Substitutions in an antibody Fv directed at a receiver domain protein

The target is the Cyclic-phosphate processing Receiver domain-containing protein, modelled with this sequence: MNGLFLDDERNPEDVTWLTYPSGVEWTVVRTFRAFTQALLEATSGFDLISFDHDLMDFEASGREMTGYTCFKWVEDRCLDGLMVLPECLVHSKNGVGGKNIACHYDNLRRHLHGA

The starting antibody Fv, numbered sequentially along each chain, is: VH: QVQLVQSGAEVKKPGSSVKVSCKASGGLFSSYTIGWVRQAPGQGLEWVGSVDIDSGTANYARKFQGRVTITADKSSNIAYMELTSLRFEDTAVYYCAREARAGPYYEYDSSGGILVVWGQGTTVTVSS VL: QSALTQPPSASGSPGQSVTISCTGTYNDVDLLNYVSWYQQHAGKVPKLMIFEVSQRPSGVPDRFSGSKSGNTASLTVSGLQAEDEADYYCSSYEKSTGTVVFGGGTKLTVL

The two are predicted to dock like this:
Amino acid sequence: MNGLFLDDERNPEDVTWLTYPSGVEWTVVRTFRAFTQALLEATSGFDLISFDHDLMDFEASGREMTGYTCFKWVEDRCLDGLMVLPECLVHSKNGVGGKNIACHYDNLRRHLHGA
Amino acid sequence: QVQLVQSGAEVKKPGSSVKVSCKASGGLFSSYTIGWVRQAPGQGLEWVGSVDIDSGTANYARKFQGRVTITADKSSNIAYMELTSLRFEDTAVYYCAREARAGPYYEYDSSGGILVVWGQGTTVTVSS
Amino acid sequence: QSALTQPPSASGSPGQSVTISCTGTYNDVDLLNYVSWYQQHAGKVPKLMIFEVSQRPSGVPDRFSGSKSGNTASLTVSGLQAEDEADYYCSSYEKSTGTVVFGGGTKLTVL
């Protein structure tokens, strides 16, 4: 099972408040650019993505790139049929940002399954 | 499951104009670009231009610059392609298509120019 | 003349593999980073088969694959089937101008 872990500081083993499946081979990415590059380059894709929200990742313009920004990139590609939606988990301790990602994931998952 | 429905067939005389519409429905996307592609009888695909429905920004193939205007009505999700000074060689099927691209914030490493969903086509016949 | 050159035709027998090329000009080295491939059956609308050189959209069988080497992108159809008989177009996107260019198309015949 291939997993993509998005966090600017942590590694998967630092997340003690979620239970991940056993035997996940994690790729760790720390920025929006690394996140999208990993997804574009993955030949087999990822079965699982775990999102942080706050990445301390800023464009030259000062615009902040977040885990929500990363999720929206995935969402648009799934809606266009350019990507299969992986299982998405949120390990962020940012309550509002984390819930936004989780809520949008649930809505997208239901939409794609025709529920 | 975006759907693109185009206006009906047109028969036009040389020197006149034609305006084809493309109504997009279904799906909520962070970006919404509609491209226009034509195909003359027995010929290949030829890109005409595109419009971003949200900003109204249009791009045109050099061949059509000055004769084509591509516009959008954001409130109705309709894109339009108008071609003027029609010639016999403008006889073609004109397709609209949704162009996929990267997310709304960020123009990093393009998904642009990917024509993911196509309209049914509009036949434009230029004859005297 | 298109900036992307395709052979006008290709053929193969059922079960074989066929490769269709799409060659850019020397001055368009980065043009091939954004190659897509479209399939069009006679009288039908085009369908996206490959995007971003080698990626398959949902629902496209894995016997369709894309690659590039140097200034040439390639579409390979393996396990050739009768329904693969169609016209195939490559296209590319120029990010700096927001424009698309198509190759001239290749008619694939299944013998």
């Amino acid at each position: 099972m291939n997993g993509l872990f998005l966090d600017d500081e942590r590694n998967p083993e630092d997340v003690t408040w979620l239970t991940y499946p056993s035997g996940v081979e994690w790729t760790v990415v720390r920025t929006f650019r690394a996140f999208t590059q990993a997804l574009l380059e993955a030949t087999s894709g990822f079965d699982l993505i775990s999102f942080d929200h706050d990445l301390m990742d800023f464009e030259a313009s000062g615009r902040e790139m977040t885990g929500y920004t990363c999720f929206k990139w995935v969402e648009d590609r799934c809606l266009d049929g350019l990507m299969v939606l992986p299982e998405c988990l949120v390990h962020s301790k940012n309550g509002v940002g984390g819930k936004n990602i989780a809520c949008h994931y649930d809505n997208l998952r239901r939409h794609l399954h025709g529920a | 499951q975006v759907q693109l429905v185009q206006s009906g067939a047109e028969v036009k005389k040389p020197g006149s104009s034609v305006k084809v519409s493309c109504k997009a429905s279904g799906g909520l996307f962070s970006s919404y670009t509609i491209g226009w592609v034509r195909q003359a009888p027995g010929q290949g695909l030829e890109w005409v231009g595109s419009v971003d429905i949200d900003s109204g920004t249009a791009n045109y193939a050099r061949k059509f610059q000055g004769r084509v205007t591509i516009t959008a009505d954001k409130s109705s999700n309709i894109a339009y392609m108008e071609l003027t000074s029609l010639r016999f060689e403008d006889t073609a099927v004109y397709y609209c298509a949704r162009e996929a691209r990267a997310g709304p914030y960020y123009e990093y490493d393009s998904s642009g120019g990917i024509l993911v969903v196509w309209g049914q086509g509009t036949t434009v016949t230029v004859s005297s | 003349q298109s900036a992307l050159t395709q052979p006008p035709s290709a053929s193969g027998s059922p079960g074989q593999s066929v490769t269709i090329s799409c060659t850019g000009t020397y001055n368009d080295v980065d043009l091939l980073n954004y190659v897509s491939w479209y399939q069009q059956h006679a009288g039908k609308v085009p369908k996206l088969m490959i995007f971003e050189v080698s990626q398959r959209p949902s629902g496209v069988p894995d016997r369709f694959s894309g690659s590039k080497s140097g200034n040439t992108a390639s579409l390979t159809v393996s396990g050739l089937q009768a329904e693969d008989e169609a016209d195939y177009y490559c296209s590319s996107y120029e990010k700096s101008t927001g424009t698309v260019v198509f190759g001239g198309g290749t008619k694939l015949t299944v013998l």

All structures and effects on binding are computed rather than measured, and may be mistaken.

The first trial combines heavy-chain Y105->V and D109->A in CDR-H3, where neither original residue is in steady contact with the target. The modelled interface is about as good as before. Neither new residue engages the target steadily, although heavy-chain R101 picks up target D76 and D80, and light-chain Q55 hydrogen-bonds to the backbone of target L40. The starting design remains the template, the best design so far and the basis of the next trial.

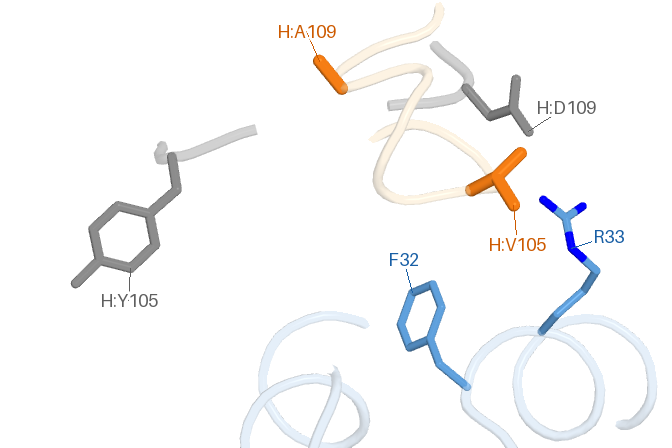
Heavy-chain Y105->V and D109->A with target F32 and R33, showing old side chains in gray, new ones in orange and target residues in blue. These views use one predicted model apiece and draw its polar contacts as dashes; some don't hold up in repeat predictions, and the text doesn't count them.

The second trial pairs heavy-chain P104->D with light-chain S58->E. The proline has no steady partner, while the CDR-L2 serine rests against target G81 and hydrogen-bonds to its backbone. The modelled interface improves, and both substitutions enter the template. Heavy-chain D104 forms a salt bridge with target R33 and touches T36, while light-chain E58 keeps the packing and the main-chain hydrogen bond to G81. The new charge pair is a plausible cause, but neither substitution is tested alone.

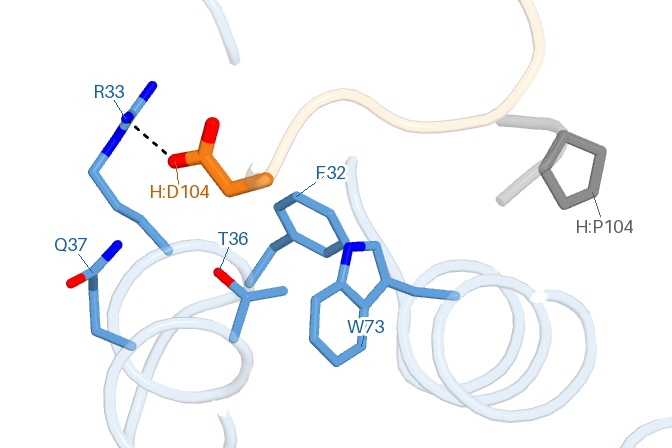
Heavy-chain P104->D with target F32, R33, T36, Q37 and W73.

Heavy-chain F29->Y and light-chain F51->E follow together. The CDR-H1 phenylalanine lies against target L79, and the framework phenylalanine against target L82. The result is a large predicted loss, and the variant cannot be placed reliably on the target. A carboxylate is probably a poor partner for the hydrophobic L82, although the tyrosine may also contribute.

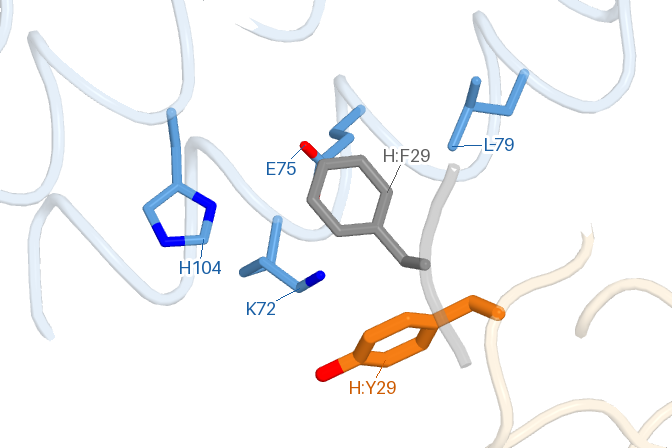
Heavy-chain F29->Y with target K72, E75 and L79.

Heavy-chain R98->D reverses the charge of a CDR-H3 residue that forms a salt bridge with target D80. The modelled interface deteriorates sharply, leaving no dependable binding arrangement. The likely reason is that a long, positive side chain gives way to a short, negative one that D80 would repel.

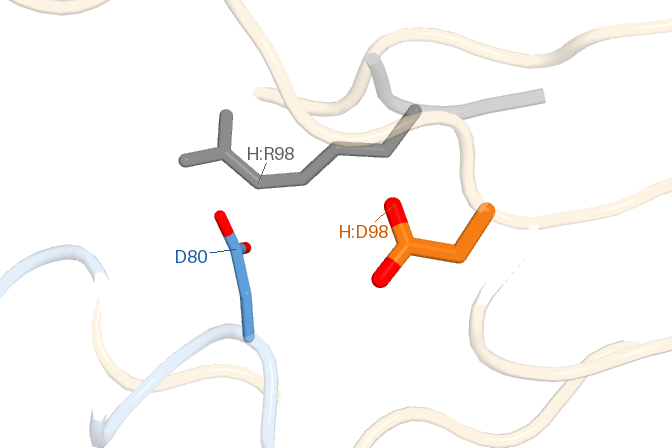
Heavy-chain R98->D with target D80.

Further along CDR-H3, heavy-chain G103->S adds a small polar side chain to a residue whose backbone hydrogen-bonds to target W73. This is predicted to be damaging. The position of the variant on the target is uncertain, so there are no contacts from which to explain the loss.

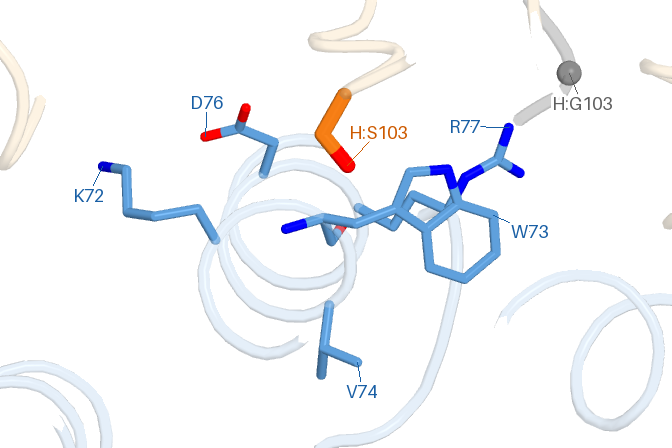
Heavy-chain G103->S with target W73, D76 and R77.

Heavy-chain F29->I exchanges the ring resting on target L79 for a branched aliphatic group. The substitution is predicted to be tolerated, without advantage, and is not kept. Isoleucine only grazes L79, and the antibody shifts. Heavy-chain R101 reaches target D76 and D80 and heavy-chain D104 reaches target R63, while other contacts lapse, including the bond from heavy-chain G103 to target W73. These changes appear to cancel.

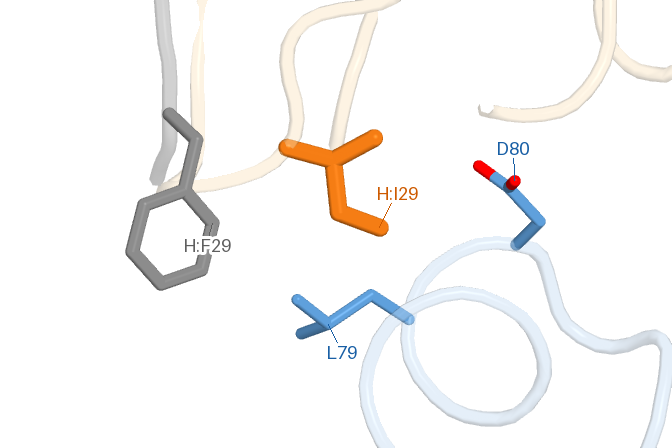
Heavy-chain F29->I with target L79 and D80.

At the end of CDR-H3, heavy-chain V116->I enlarges a side chain that sits against target D80 and L82. A large predicted loss follows, with no well-defined complex. Since isoleucine is also hydrophobic and branched, the result suggests that this site has little room for an extra carbon.

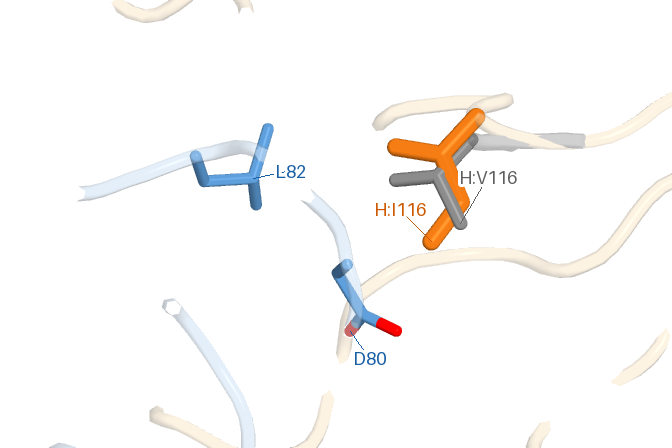
Heavy-chain V116->I with target D80 and L82.

Light-chain Q55->E turns an amide into an acid at a CDR-L2 position that has no steady target contact in the template. It is predicted to be severely damaging, and the antibody's placement becomes unreliable. No lost contact of the glutamine explains this, though a charge may be costly near the hydrophobic target L40.

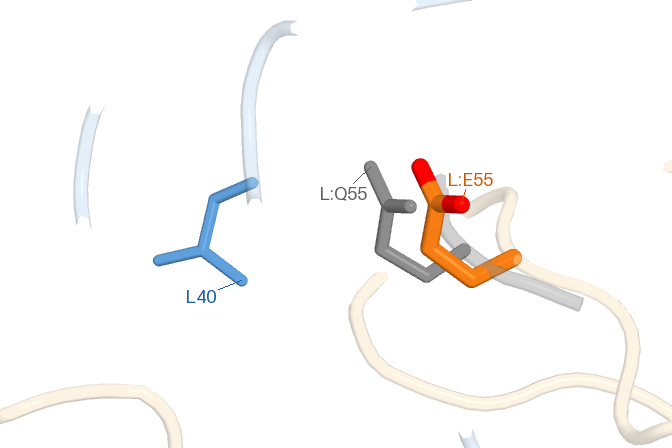
Light-chain Q55->E with target L40.

Light-chain F51->W puts a larger aromatic group in place of the ring that meets target L82. The modelled interface deteriorates greatly, and no trustworthy pose emerges. Aromatic character alone seems insufficient here, perhaps because the indole does not fit the space that phenylalanine fills.

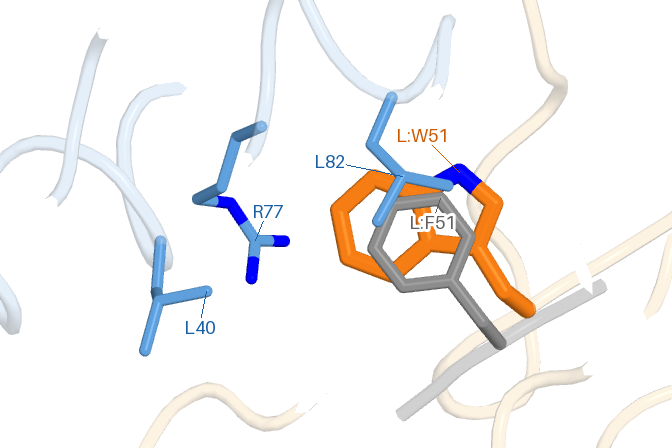
Light-chain F51->W with target L40, R77 and L82.

The tenth trial joins heavy-chain F29->M to light-chain F51->Y, replacing the rings that touch target L79 and L82, respectively. The predicted loss is large, and the geometry of the complex is left unresolved. The two effects cannot be separated. However, heavy-chain position 29 has accepted isoleucine, whereas every variant altered at light-chain position 51 fares badly, which suggests that the latter site resists added polarity or bulk.

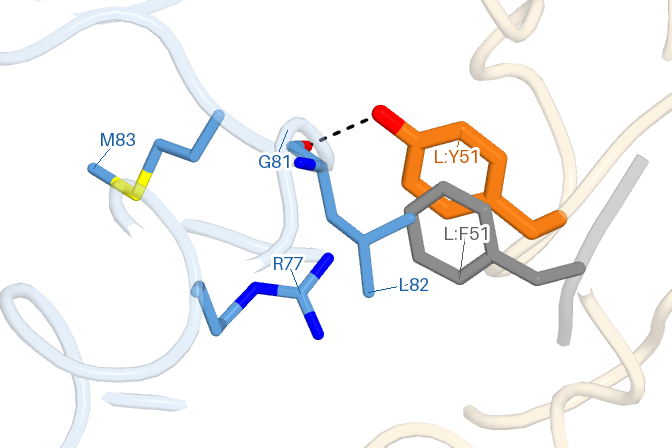
Light-chain F51->Y with target R77, G81, L82 and M83.

Light-chain E58->P revisits the CDR-L2 residue that leans on target G81 and shares a backbone hydrogen bond with it. The change is predicted to be advantageous and joins the template. Proline gives up G81 and settles against target L82, M83 and V84. The antibody shifts, bringing light-chain Q55 against target L40, while heavy-chain F29, D104 and V116 part from target L79, T36 and D80, respectively. A rigid, nonpolar ring probably suits this hydrophobic loop better than serine or glutamate does.

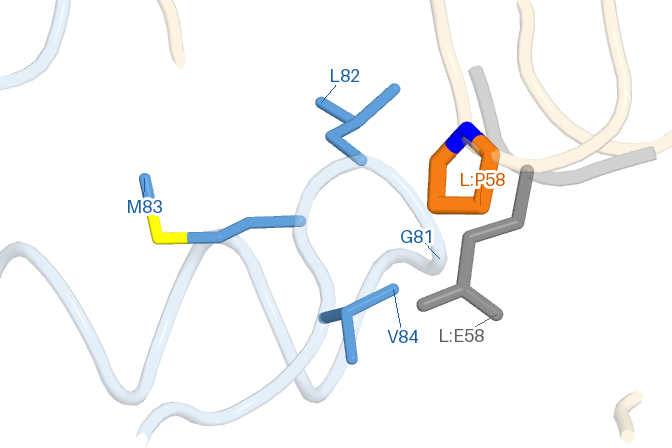
Light-chain E58->P with target G81, L82, M83 and V84.

Heavy-chain G103->L is made on this template, in which the glycine only brushes target W73 and R77. There is no appreciable predicted gain or loss, and glycine stays. Leucine lies against R77, but heavy-chain Y106 loses touch with target R63, M65 and T69, so the added packing may be offset elsewhere in the loop.

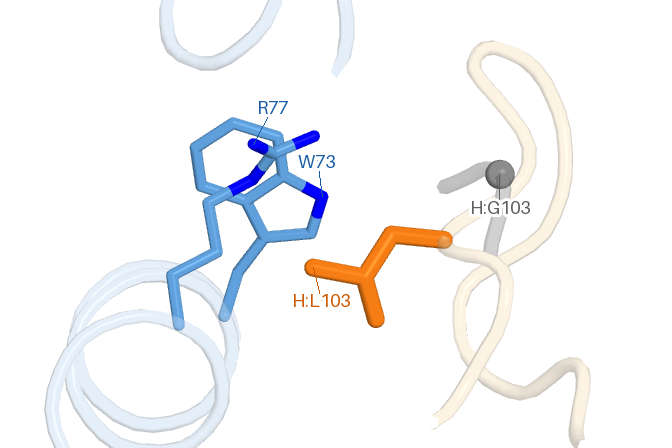
Heavy-chain G103->L with target W73 and R77.

Heavy-chain G103->T is then combined with heavy-chain E107->Y. The glycine lightly touches target W73 and R77. The glutamate hydrogen-bonds to the backbone of target A60 and lies against target E59, bonding to it through its own backbone despite their like charges. The pair is predicted to be neutral and is not retained. Threonine gains packing and a backbone hydrogen bond with W73, and tyrosine meets target R63, but heavy-chain Y106 again leaves target R63, M65 and T69. The new contacts and the relief of repulsion may only balance what is lost.

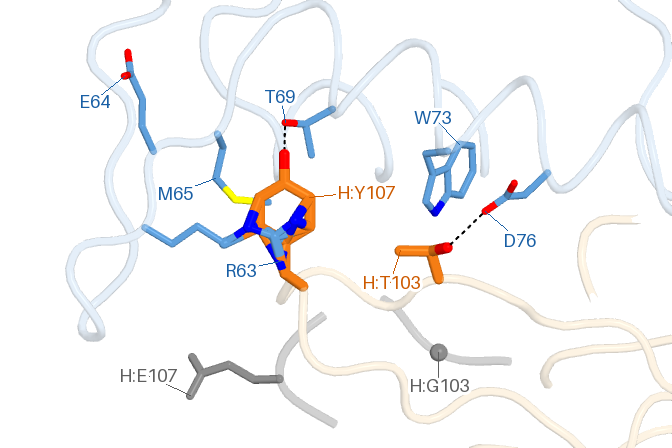
Heavy-chain G103->T and E107->Y with target R63, M65, T69 and W73.

Light-chain Q55->G removes a side chain that now rests on target L40 and hydrogen-bonds to its backbone. The modelled interface improves greatly, and the variant becomes the template. Glycine hardly reaches L40, but heavy-chain R101 now forms a salt bridge with target D80 and lies along D76 and L79, while heavy-chain Y106 loses target T69. The benefit therefore seems indirect: a smaller, more flexible residue may let CDR-H3 settle against the target helix, an advantage that glutamate would not offer.

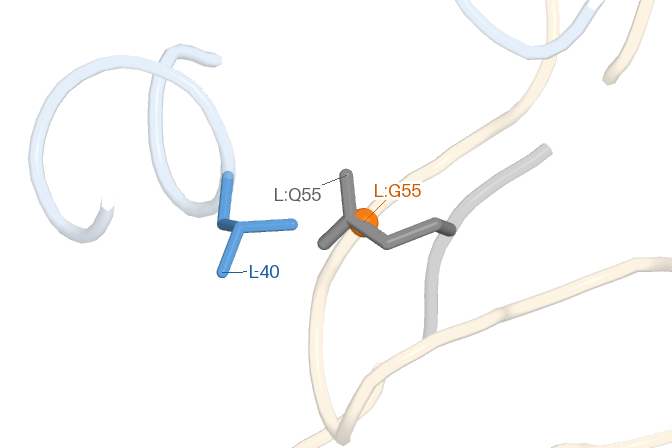
Light-chain Q55->G with target L40.

Heavy-chain F29->Y is tried alone, on a template in which the phenylalanine has no steady target contact. The modelled interface is essentially no better or worse, and the template stands. Tyrosine reaches target L79 and heavy-chain Y106 gains target F32, apparently to little effect. This tolerance also points to light-chain F51->E as the likelier cause of the loss in the third trial, although the templates differ.

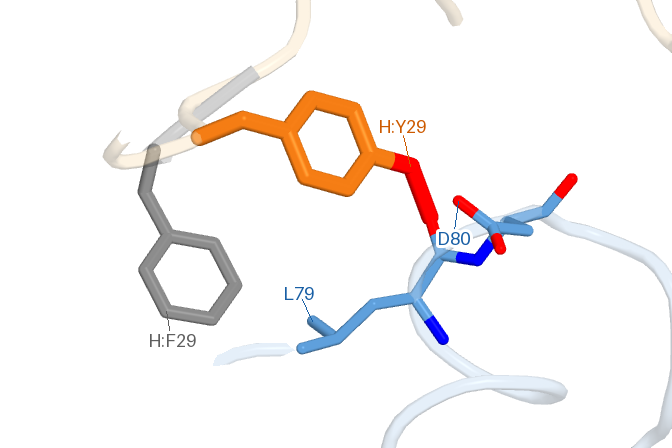
Heavy-chain F29->Y with target L79 and D80.

The best design overall carries heavy-chain P104->D with light-chain Q55->G and S58->P, the proline having arrived by way of glutamate. Its interface is modelled with confidence and represents a large predicted gain over the start.

Its sequence is: VH: QVQLVQSGAEVKKPGSSVKVSCKASGGLFSSYTIGWVRQAPGQGLEWVGSVDIDSGTANYARKFQGRVTITADKSSNIAYMELTSLRFEDTAVYYCAREARAGDYYEYDSSGGILVVWGQGTTVTVSS VL: QSALTQPPSASGSPGQSVTISCTGTYNDVDLLNYVSWYQQHAGKVPKLMIFEVSGRPPGVPDRFSGSKSGNTASLTVSGLQAEDEADYYCSSYEKSTGTVVFGGGTKLTVL

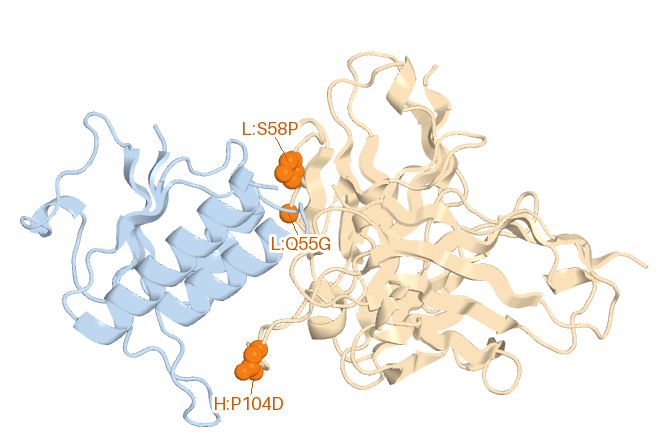
The whole final complex, with the target in pale blue, the binder in pale orange and the side chains that differ from the start as orange spheres.

Taken together, the predictions favor a binder that complements the charges on the target helix around R77 and D80 and covers the hydrophobic loop that follows. Heavy-chain R98 and R101 supply positive charges for target D80, and light-chain E52 supplies a negative charge for target R77. Target L82 is surrounded by nonpolar side chains from heavy-chain V116 and light-chain F51, P57 and P58, with P58 extending to target M83 and V84. Glycine is the preferred residue among those tried at light-chain position 55.

In CDR-H3, the favored design has an acid at heavy-chain position 104, which now pairs with target R63 instead of R33. It also lays the aromatic heavy-chain Y105 against target F32, K72 and W73, and heavy-chain Y108 against target F32, E59 and M65, although neither ring is tested in this pose. Heavy-chain position 29 is comparatively permissive, and no variant with a side chain at heavy-chain position 103 improves on glycine. The predictions argue against an acid at heavy-chain position 98 or light-chain position 55, against extra bulk at heavy-chain V116, and against enlarging light-chain F51 or, probably, making it more polar.